Side-chain replacements in a minibinder against a bacterial oxidase-domain protein

The target is a bacterial pyridoxamine 5'-phosphate oxidase N-terminal domain-containing protein.

Target sequence: MRSLAPYQEIAVNHNLDSARYLNLATSRRNGESVATPVWFAAEAGGLYVFSAGQAGKVKRIRHSPQVRVAPCDVRGRLLGHWQDARAHLVDDAEECARGYAALRRKYGWQMALLDFFSRLGGRIGQRQLIRIELS

Starting binder sequence: MDPEFVAIVSLLILIIAAGGDEDVFFLILGYLIEFYYPEEDDDSEEDEKKQKEIFEEFYKEFKKKVKIFHN

Structure prediction before any mutation:
């Protein structure tokens, strides 16, 4: 499939700095793609996202770390082209601290609200940080 | 349905609907569903369908509350 030439691959990459949400597409074992909008923050080492530790996207990344990402609105409507990337589950405490700090800087009170309700339900310690490296 | 989840989401609806910020509720609800209703099988269409049904139910309740607060 070929888009109208020339396409704006470089402009899509710039829009990640201005985008509020990232559509993260992970693969089922049968090859089917599952895309969900997530919060993300850029930091040294890549893009950081998080999820519940037992979420489907985390399980999918464990067996298929090749993912695709695109800037999107909150409903997942694309604001740019898909890019190939590799996802890494982050367990190192220092890297987790940097990744969550970047996310808190970007999302402020919204992340504080989710953290509050996650602590209320006892789920805060069950988060998984994910580093995404663009290919 | 998990009564803790229902209580948490109901409170979240009241807090956010007063401000009318649909985008914040949309994303936070998605995260909470992942915490409380994870996919037991990573290839299960039934789990995905259940997650979507829960999301739609509470999103509908949110929209109703927004109307109440802003009408």
């Amino acid at each position: 499939m070929r888009s109208l030439a020339p396409y704006q691959e470089i402009a899509v990459n710039h829009n990640l700095d201005s985008a509020r949400y990232l559509n993260l597409a992970t693969s089922r074992r049968n090859g089917e793609s599952v895309a969900t909008p997530v919060w993300f923050a850029a930091e040294a080492g890549g893009l950081y996202v998080f999820s519940a530790g037992q979420a489907g996207k985390v399980k999918r990344i464990r067996h298929s770390p090749q993912v695709r990402v695109a800037p999107c609105d909150v409903r997942g409507r694309l604001l740019g082209h898909w890019q190939d990337a590799r996802a890494h589950l982050v367990d190192d405490a220092e890297e987790c601290a940097r990744g969550y700090a970047a996310l808190r800087r970007k999302y402020g009170w919204q992340m504080a609200l989710l953290d509050f309700f996650s602590r209320l339900g006892g789920r805060i310690g069950q988060r998984q940080l994910i580093r995404i490296e663009l290919s | 349905m998990d009564p803790e989840f229902v209580a948490i989401v109901s409170l979240l609806i009241l807090i956010i609907a007063a401000g009318g910020d649909e985008d914040v509720f949309f994303l936070i609800l998605g995260y909470l569903i992942e915490f409380y209703y994870p996919e037991e099988d990573d290839d299960s269409e039934e789990d995905e369908k259940k997650q979507k049904e829960i999301f739609e139910e509470f999103y509908k309740e949110f929209k109703k509350k927004v109307k109440i607060f802003h009408n």

Every structure and binding outcome here comes from prediction, and none has been measured.

The first mutant carries Leu27Met in the binder's second helix, where leucine rests against target Tyr21, Pro37, Trp39 and Val74. It is a better predicted binder than the start and becomes the incumbent, the design to beat. Methionine keeps those neighbors and adds target Val38, probably because its longer, flexible chain fits this nonpolar patch more fully.

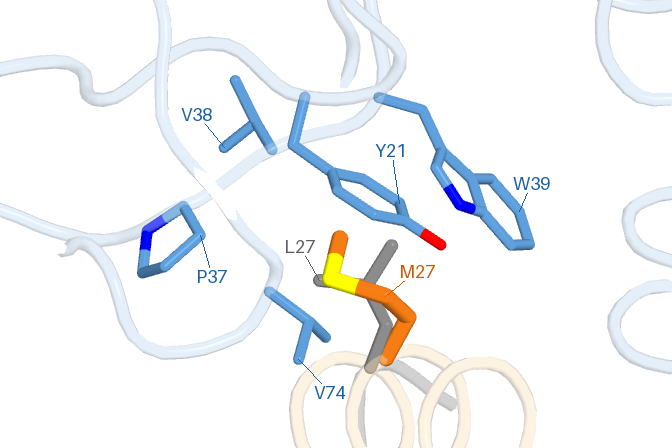
Leu27Met, with the old side chain in gray, the new one in orange, and target Tyr21, Pro37, Val38, Trp39 and Val74 in blue. In every panel, a dashed line is a polar contact in that particular model; the text follows the consensus of the predictions, so the two can differ.

Asp23His replaces a second-helix aspartate that touches target Val74. The change is predicted to be tolerated, and the incumbent stays. Histidine meets the same valine, suggesting that this contact does not need a negative charge.

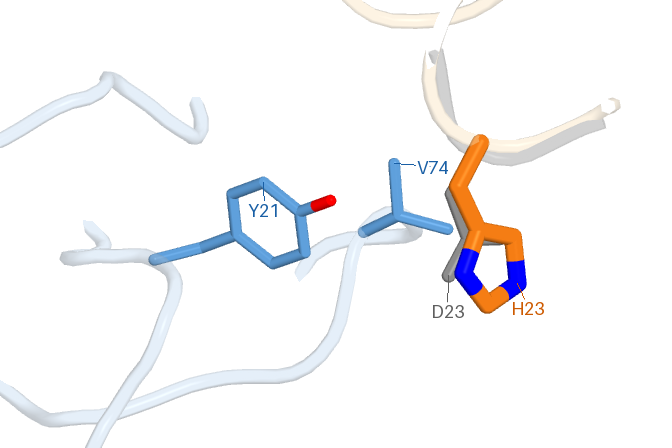
Asp23His beside target Tyr21 and Val74.

Ile8Leu and Met27Glu come together. Ile8, in the binder's first helix, touches target Phe117 and Leu120, while Met27 occupies the patch around target Trp39. The pair is predicted to weaken binding. Leu8 loses Phe117, and Glu27 hydrogen-bonds to target Tyr21 and Trp39 but leaves Pro37 and Val38. Burying a charge may cost more than those bonds repay, though either replacement could be responsible.

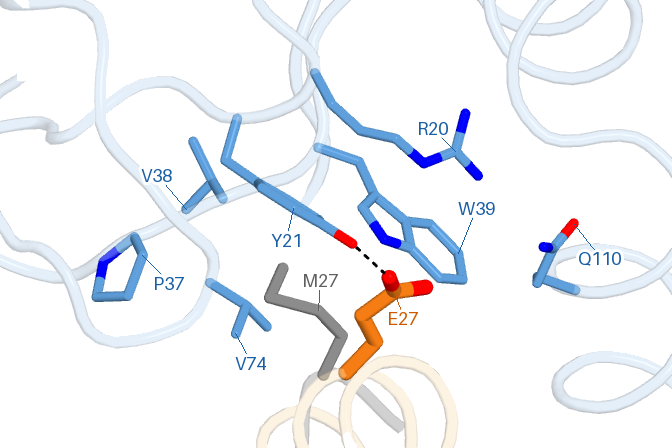
Met27Glu among target residues including Tyr21, Pro37, Trp39 and Val74.

Leu12Glu alters a first-helix leucine lying against target Leu113 and Phe117. The result is a large predicted loss. Glutamate finds no stable partner, and binder Ile8, Leu11 and Ile15 all lose Phe117 as other residues take their place. A charge on this greasy face appears to shift the whole helix.

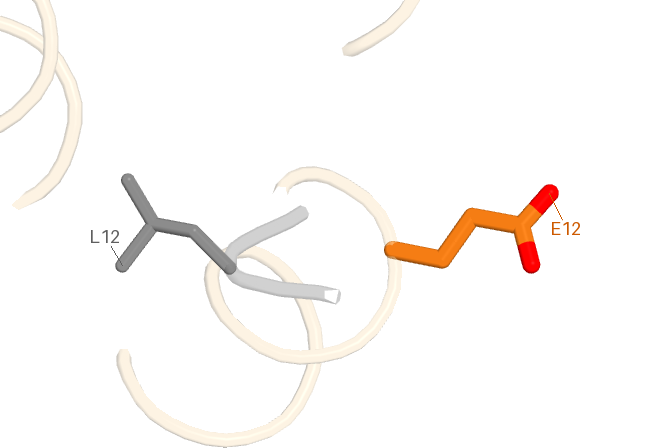
Leu12Glu, with the old binder overlaid on the new pose and no target residue near enough to draw.

Asp42Glu lengthens a binder loop residue that has a salt bridge to target Arg29, a hydrogen bond to His63 and a backbone hydrogen bond to Arg28. This is predicted to strengthen binding, and the mutant becomes the incumbent. Glu42 keeps the bridge, lies along target Gly56, Lys59, Arg60 and His63, and makes a backbone hydrogen bond to Arg60. Binder Asp43 also gains bonds to Arg29 and His63, so the extra methylene seems to seat the acidic loop better on this basic surface.

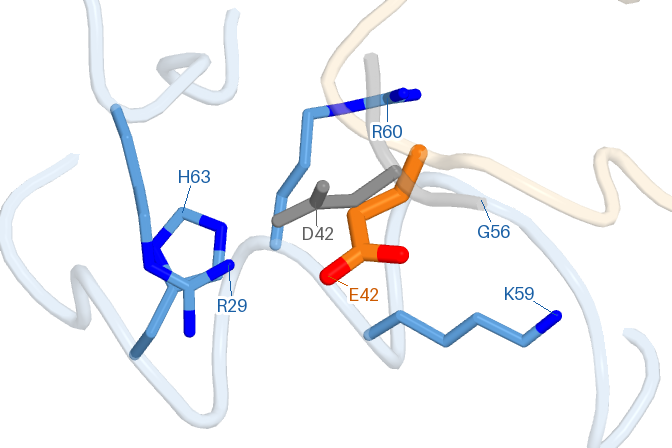
Asp42Glu with target Arg29, Gly56, Lys59, Arg60 and His63.

The next mutant combines Asp2Tyr and Tyr31Trp. Near the binder's N-terminus, Asp2 pairs with target Arg123; in its second helix, Tyr31 touches target Trp39, Phe50 and Leu114 and hydrogen-bonds to the Trp39 backbone. This is a far poorer predicted binder. Tyr2 has no lasting contact, and Trp31 loses Trp39 altogether. The missing hydroxyl, bulkier ring and broken salt bridge are all plausible causes that this mutant cannot separate.

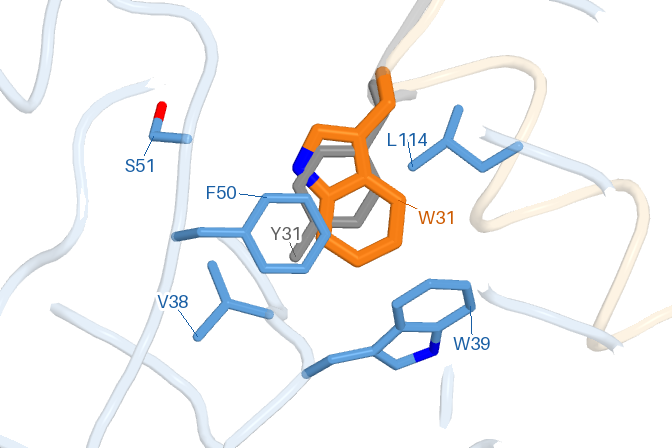
Tyr31Trp with target Val38, Trp39, Phe50, Ser51 and Leu114.

Glu22Trp replaces a second-helix glutamate that forms a salt bridge with target Arg75. It is predicted to be damaging. Tryptophan settles against nothing on the target, and binder Phe26 also loses Arg75, which suggests that the charge pair helps hold the arginine in place.

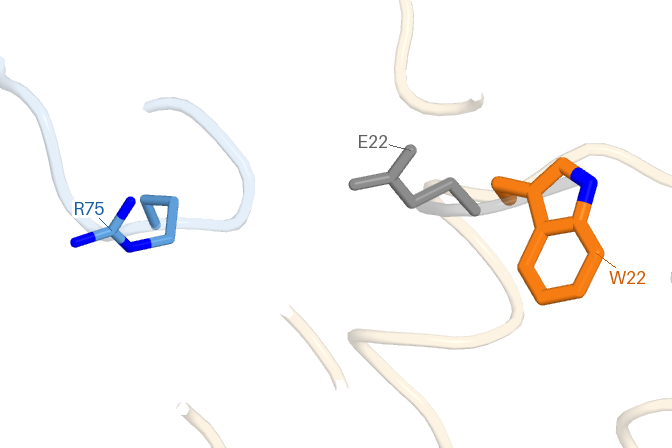
Glu22Trp near target Arg75.

Phe35Glu is tried with Glu42Asp. Binder Phe35, late in the second helix, touches target Ala52, Ile124 and Arg127, while Glu42 spans target Arg29 and the helix bearing Arg60. Predicted binding is about the same, so the incumbent stands. Asp42 resumes its earlier contacts, and Glu35 gains a hydrogen bond to target Ser118 and a backbone one to Arg123. These may offset the return to aspartate.

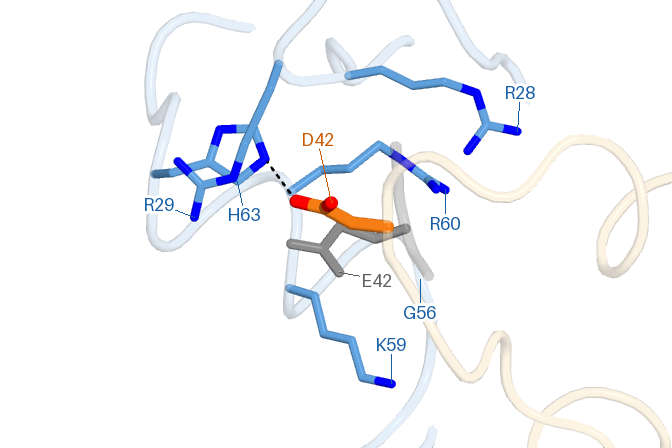
Glu42Asp with target residues including Arg28, Arg29, Arg60 and His63.

Glu22Asp and Phe35Tyr alter the partner of target Arg75 and the ring beside target Ala52, Ile124 and Arg127. Together they are predicted to be neutral, and neither is kept. Asp22 preserves the salt bridge, while Tyr35 retains Ala52, loses Ile124 and hydrogen-bonds to Arg127. Each probably conserves enough of the old chemistry to do a similar job.

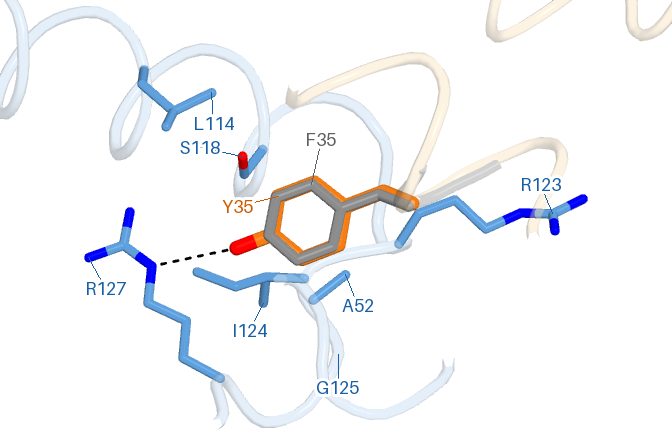
Phe35Tyr with target residues including Ala52, Arg123, Ile124 and Arg127.

Glu42Arg reverses the charge of the loop residue nestled among target Arg29, Lys59 and Arg60. A predicted loss follows. The new arginine holds no steady contact, and binder Asp43 loses part of its grip on Arg29. Repulsion is the likely reason, since both acids tried here engage this positive surface.

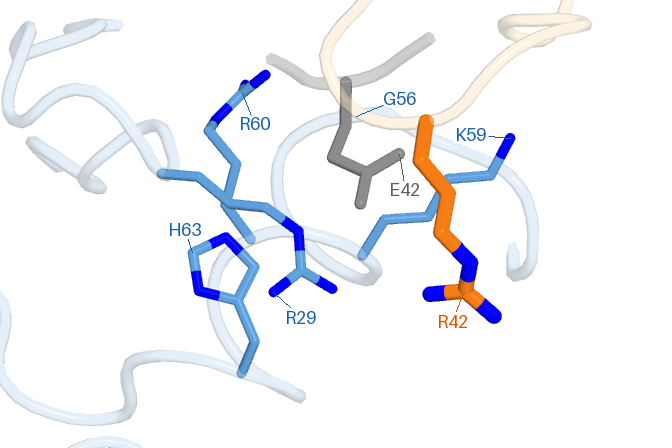
Glu42Arg with target Arg29, Gly56, Lys59, Arg60 and His63.

Gly30Gln adds a side chain at a second-helix position with no regular target partner. Predicted binding hardly moves, and the incumbent keeps glycine. Glutamine does hydrogen-bond to the backbone of target Pro37, but that may only repay the cost of ordering the side chain and stripping away its water.

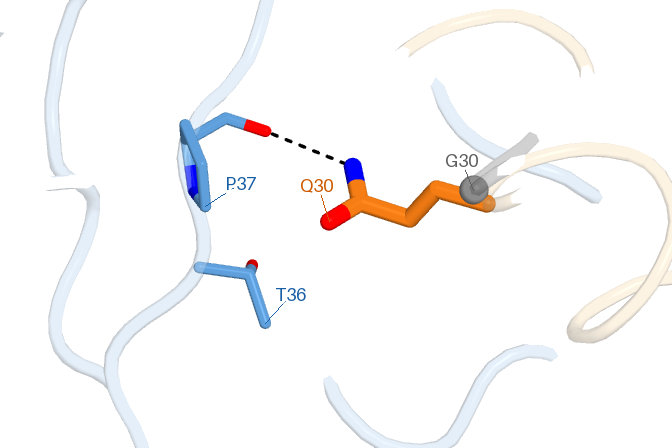
Gly30Gln beside target Thr36 and Pro37.

Glu40Trp changes a loop residue that only grazes target Lys59. The mutant is a poorer predicted binder. Tryptophan finds no partner, and neighboring binder Glu39 loses its contacts with target Gly56, Lys59 and Arg60. A residue with little contact of its own may still support a loop's shape or overall charge.

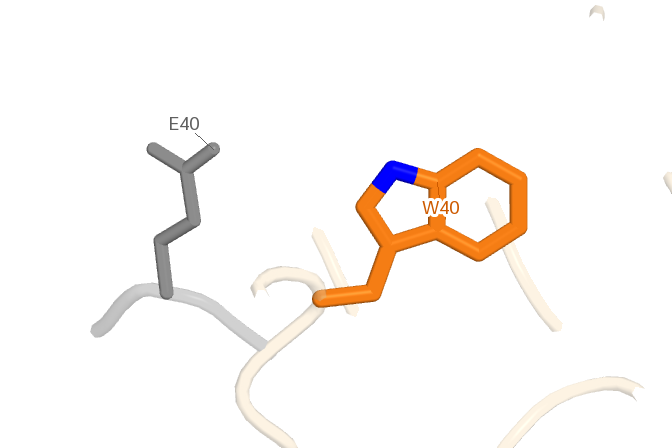
Glu40Trp, with the old binder superposed on the new pose and no target residue within drawing range.

Ile28Asp is paired with Glu48Leu. In the binder's second helix, Ile28 touches target Trp39 and Leu113; in its third, Glu48 bridges to target Arg28. The combination is predicted to weaken binding. Asp28 merely skims its mostly nonpolar surroundings, and Leu48 exchanges the bridge for contact with target Val34. Either the misplaced charge or the missing one could explain this.

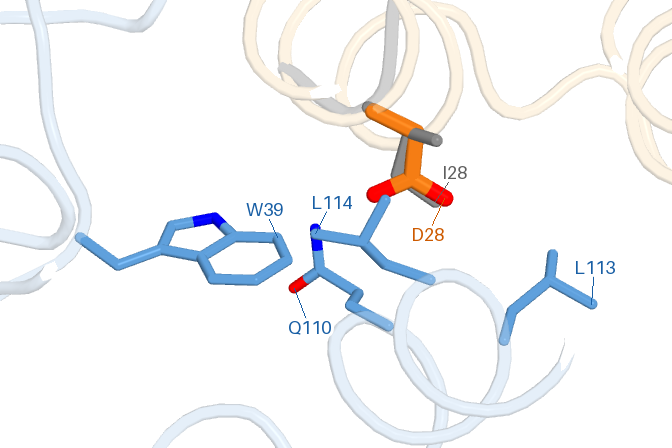
Ile28Asp with target Trp39, Gln110, Leu113 and Leu114.

Asp2Leu replaces the aspartate paired with target Arg123, this time with no accompanying change. It is predicted to be damaging. Leucine only brushes the arginine, so the lost salt bridge is a likely cause, and it may also have contributed when tyrosine sat here.

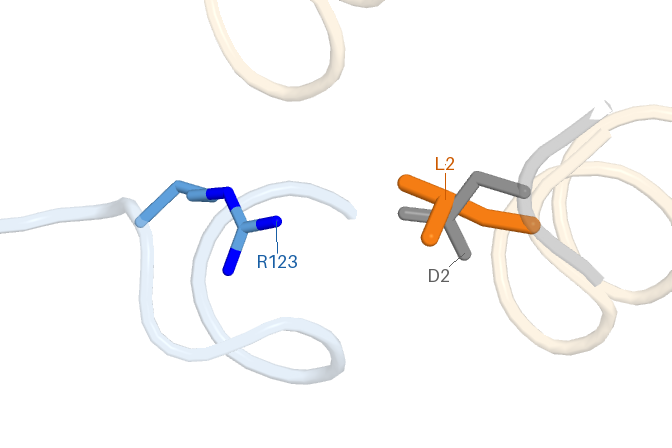
Asp2Leu near target Arg123.

Ile16Leu and Phe26Met change a first-helix residue touching target Leu113 and a second-helix residue touching target Val74 and Arg75. They bring a predicted gain, and both enter the incumbent. Leu16 now reaches target Trp109 as well as Leu113, while Met26 keeps the ring's partners. A closer nonpolar fit is plausible, but neither replacement can be credited alone.

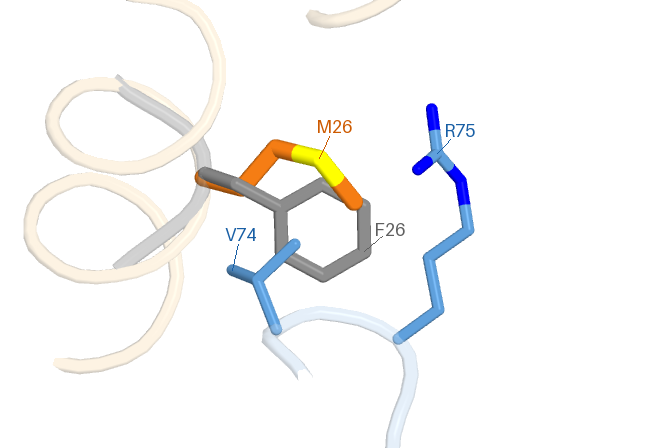
Phe26Met beside target Val74 and Arg75.

Asp43Ala trims a loop aspartate that touches target Arg28, bonds to both the side chain and backbone of Arg29, and hydrogen-bonds to His63. The outcome is a predicted loss. Alanine keeps none of these contacts, and binder Glu42 slips from target Gly56 and Lys59, suggesting that the adjacent acids anchor the loop together.

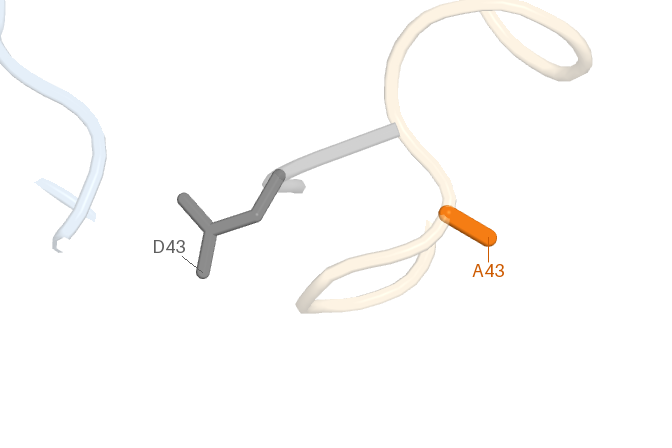
Asp43Ala, with the old binder overlaid on the new pose and no target residue close enough to show.

The best design overall carries Ile16Leu, Phe26Met, Leu27Met and Asp42Glu. It is a far better predicted binder than the start, and its interface is modelled with confidence.

Final binder sequence: MDPEFVAIVSLLILILAAGGDEDVFMMILGYLIEFYYPEEDEDSEEDEKKQKEIFEEFYKEFKKKVKIFHN

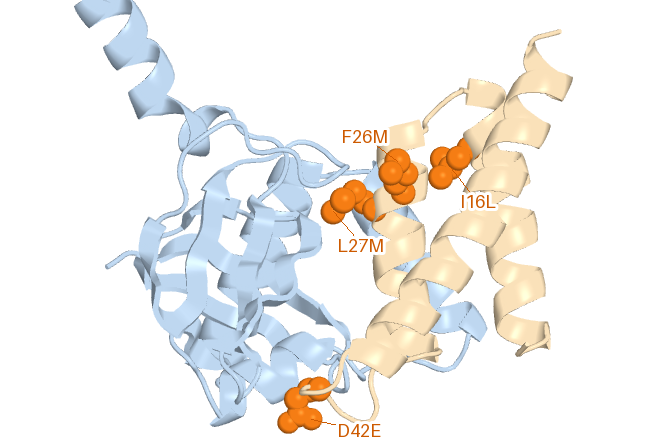
The final complex, with the target in pale blue, the binder in pale orange, and side chains that differ from the start as orange spheres.

The predictions favor a binder whose first two helices present a nonpolar face. Binder positions 8, 11, 12, 15 and 16 cover target Trp109, Leu113 and Phe117, while Met27, Ile28 and Tyr31 surround target Trp39. Methionine is preferred to leucine at 27, and Leu16 and Met26 are favored as a pair. Avoid an acid at 12. Acids at 27 or 28 and tryptophan at 31 are also suspect, although each appears only alongside another replacement.

Around that face, the predictions favor acids opposite the target's basic residues: Glu42 and Asp43 at target Arg29, an acid at 22 for target Arg75, and aspartate at 2, although its bridge to target Arg123 is not among the final design's contacts. In the binder's acidic loop, avoid tryptophan at 40, a positive charge at 42 and trimming 43 to alanine. Binder positions 23, 30 and 35 appear more forgiving, and an added hydrogen bond does not by itself ensure a predicted gain.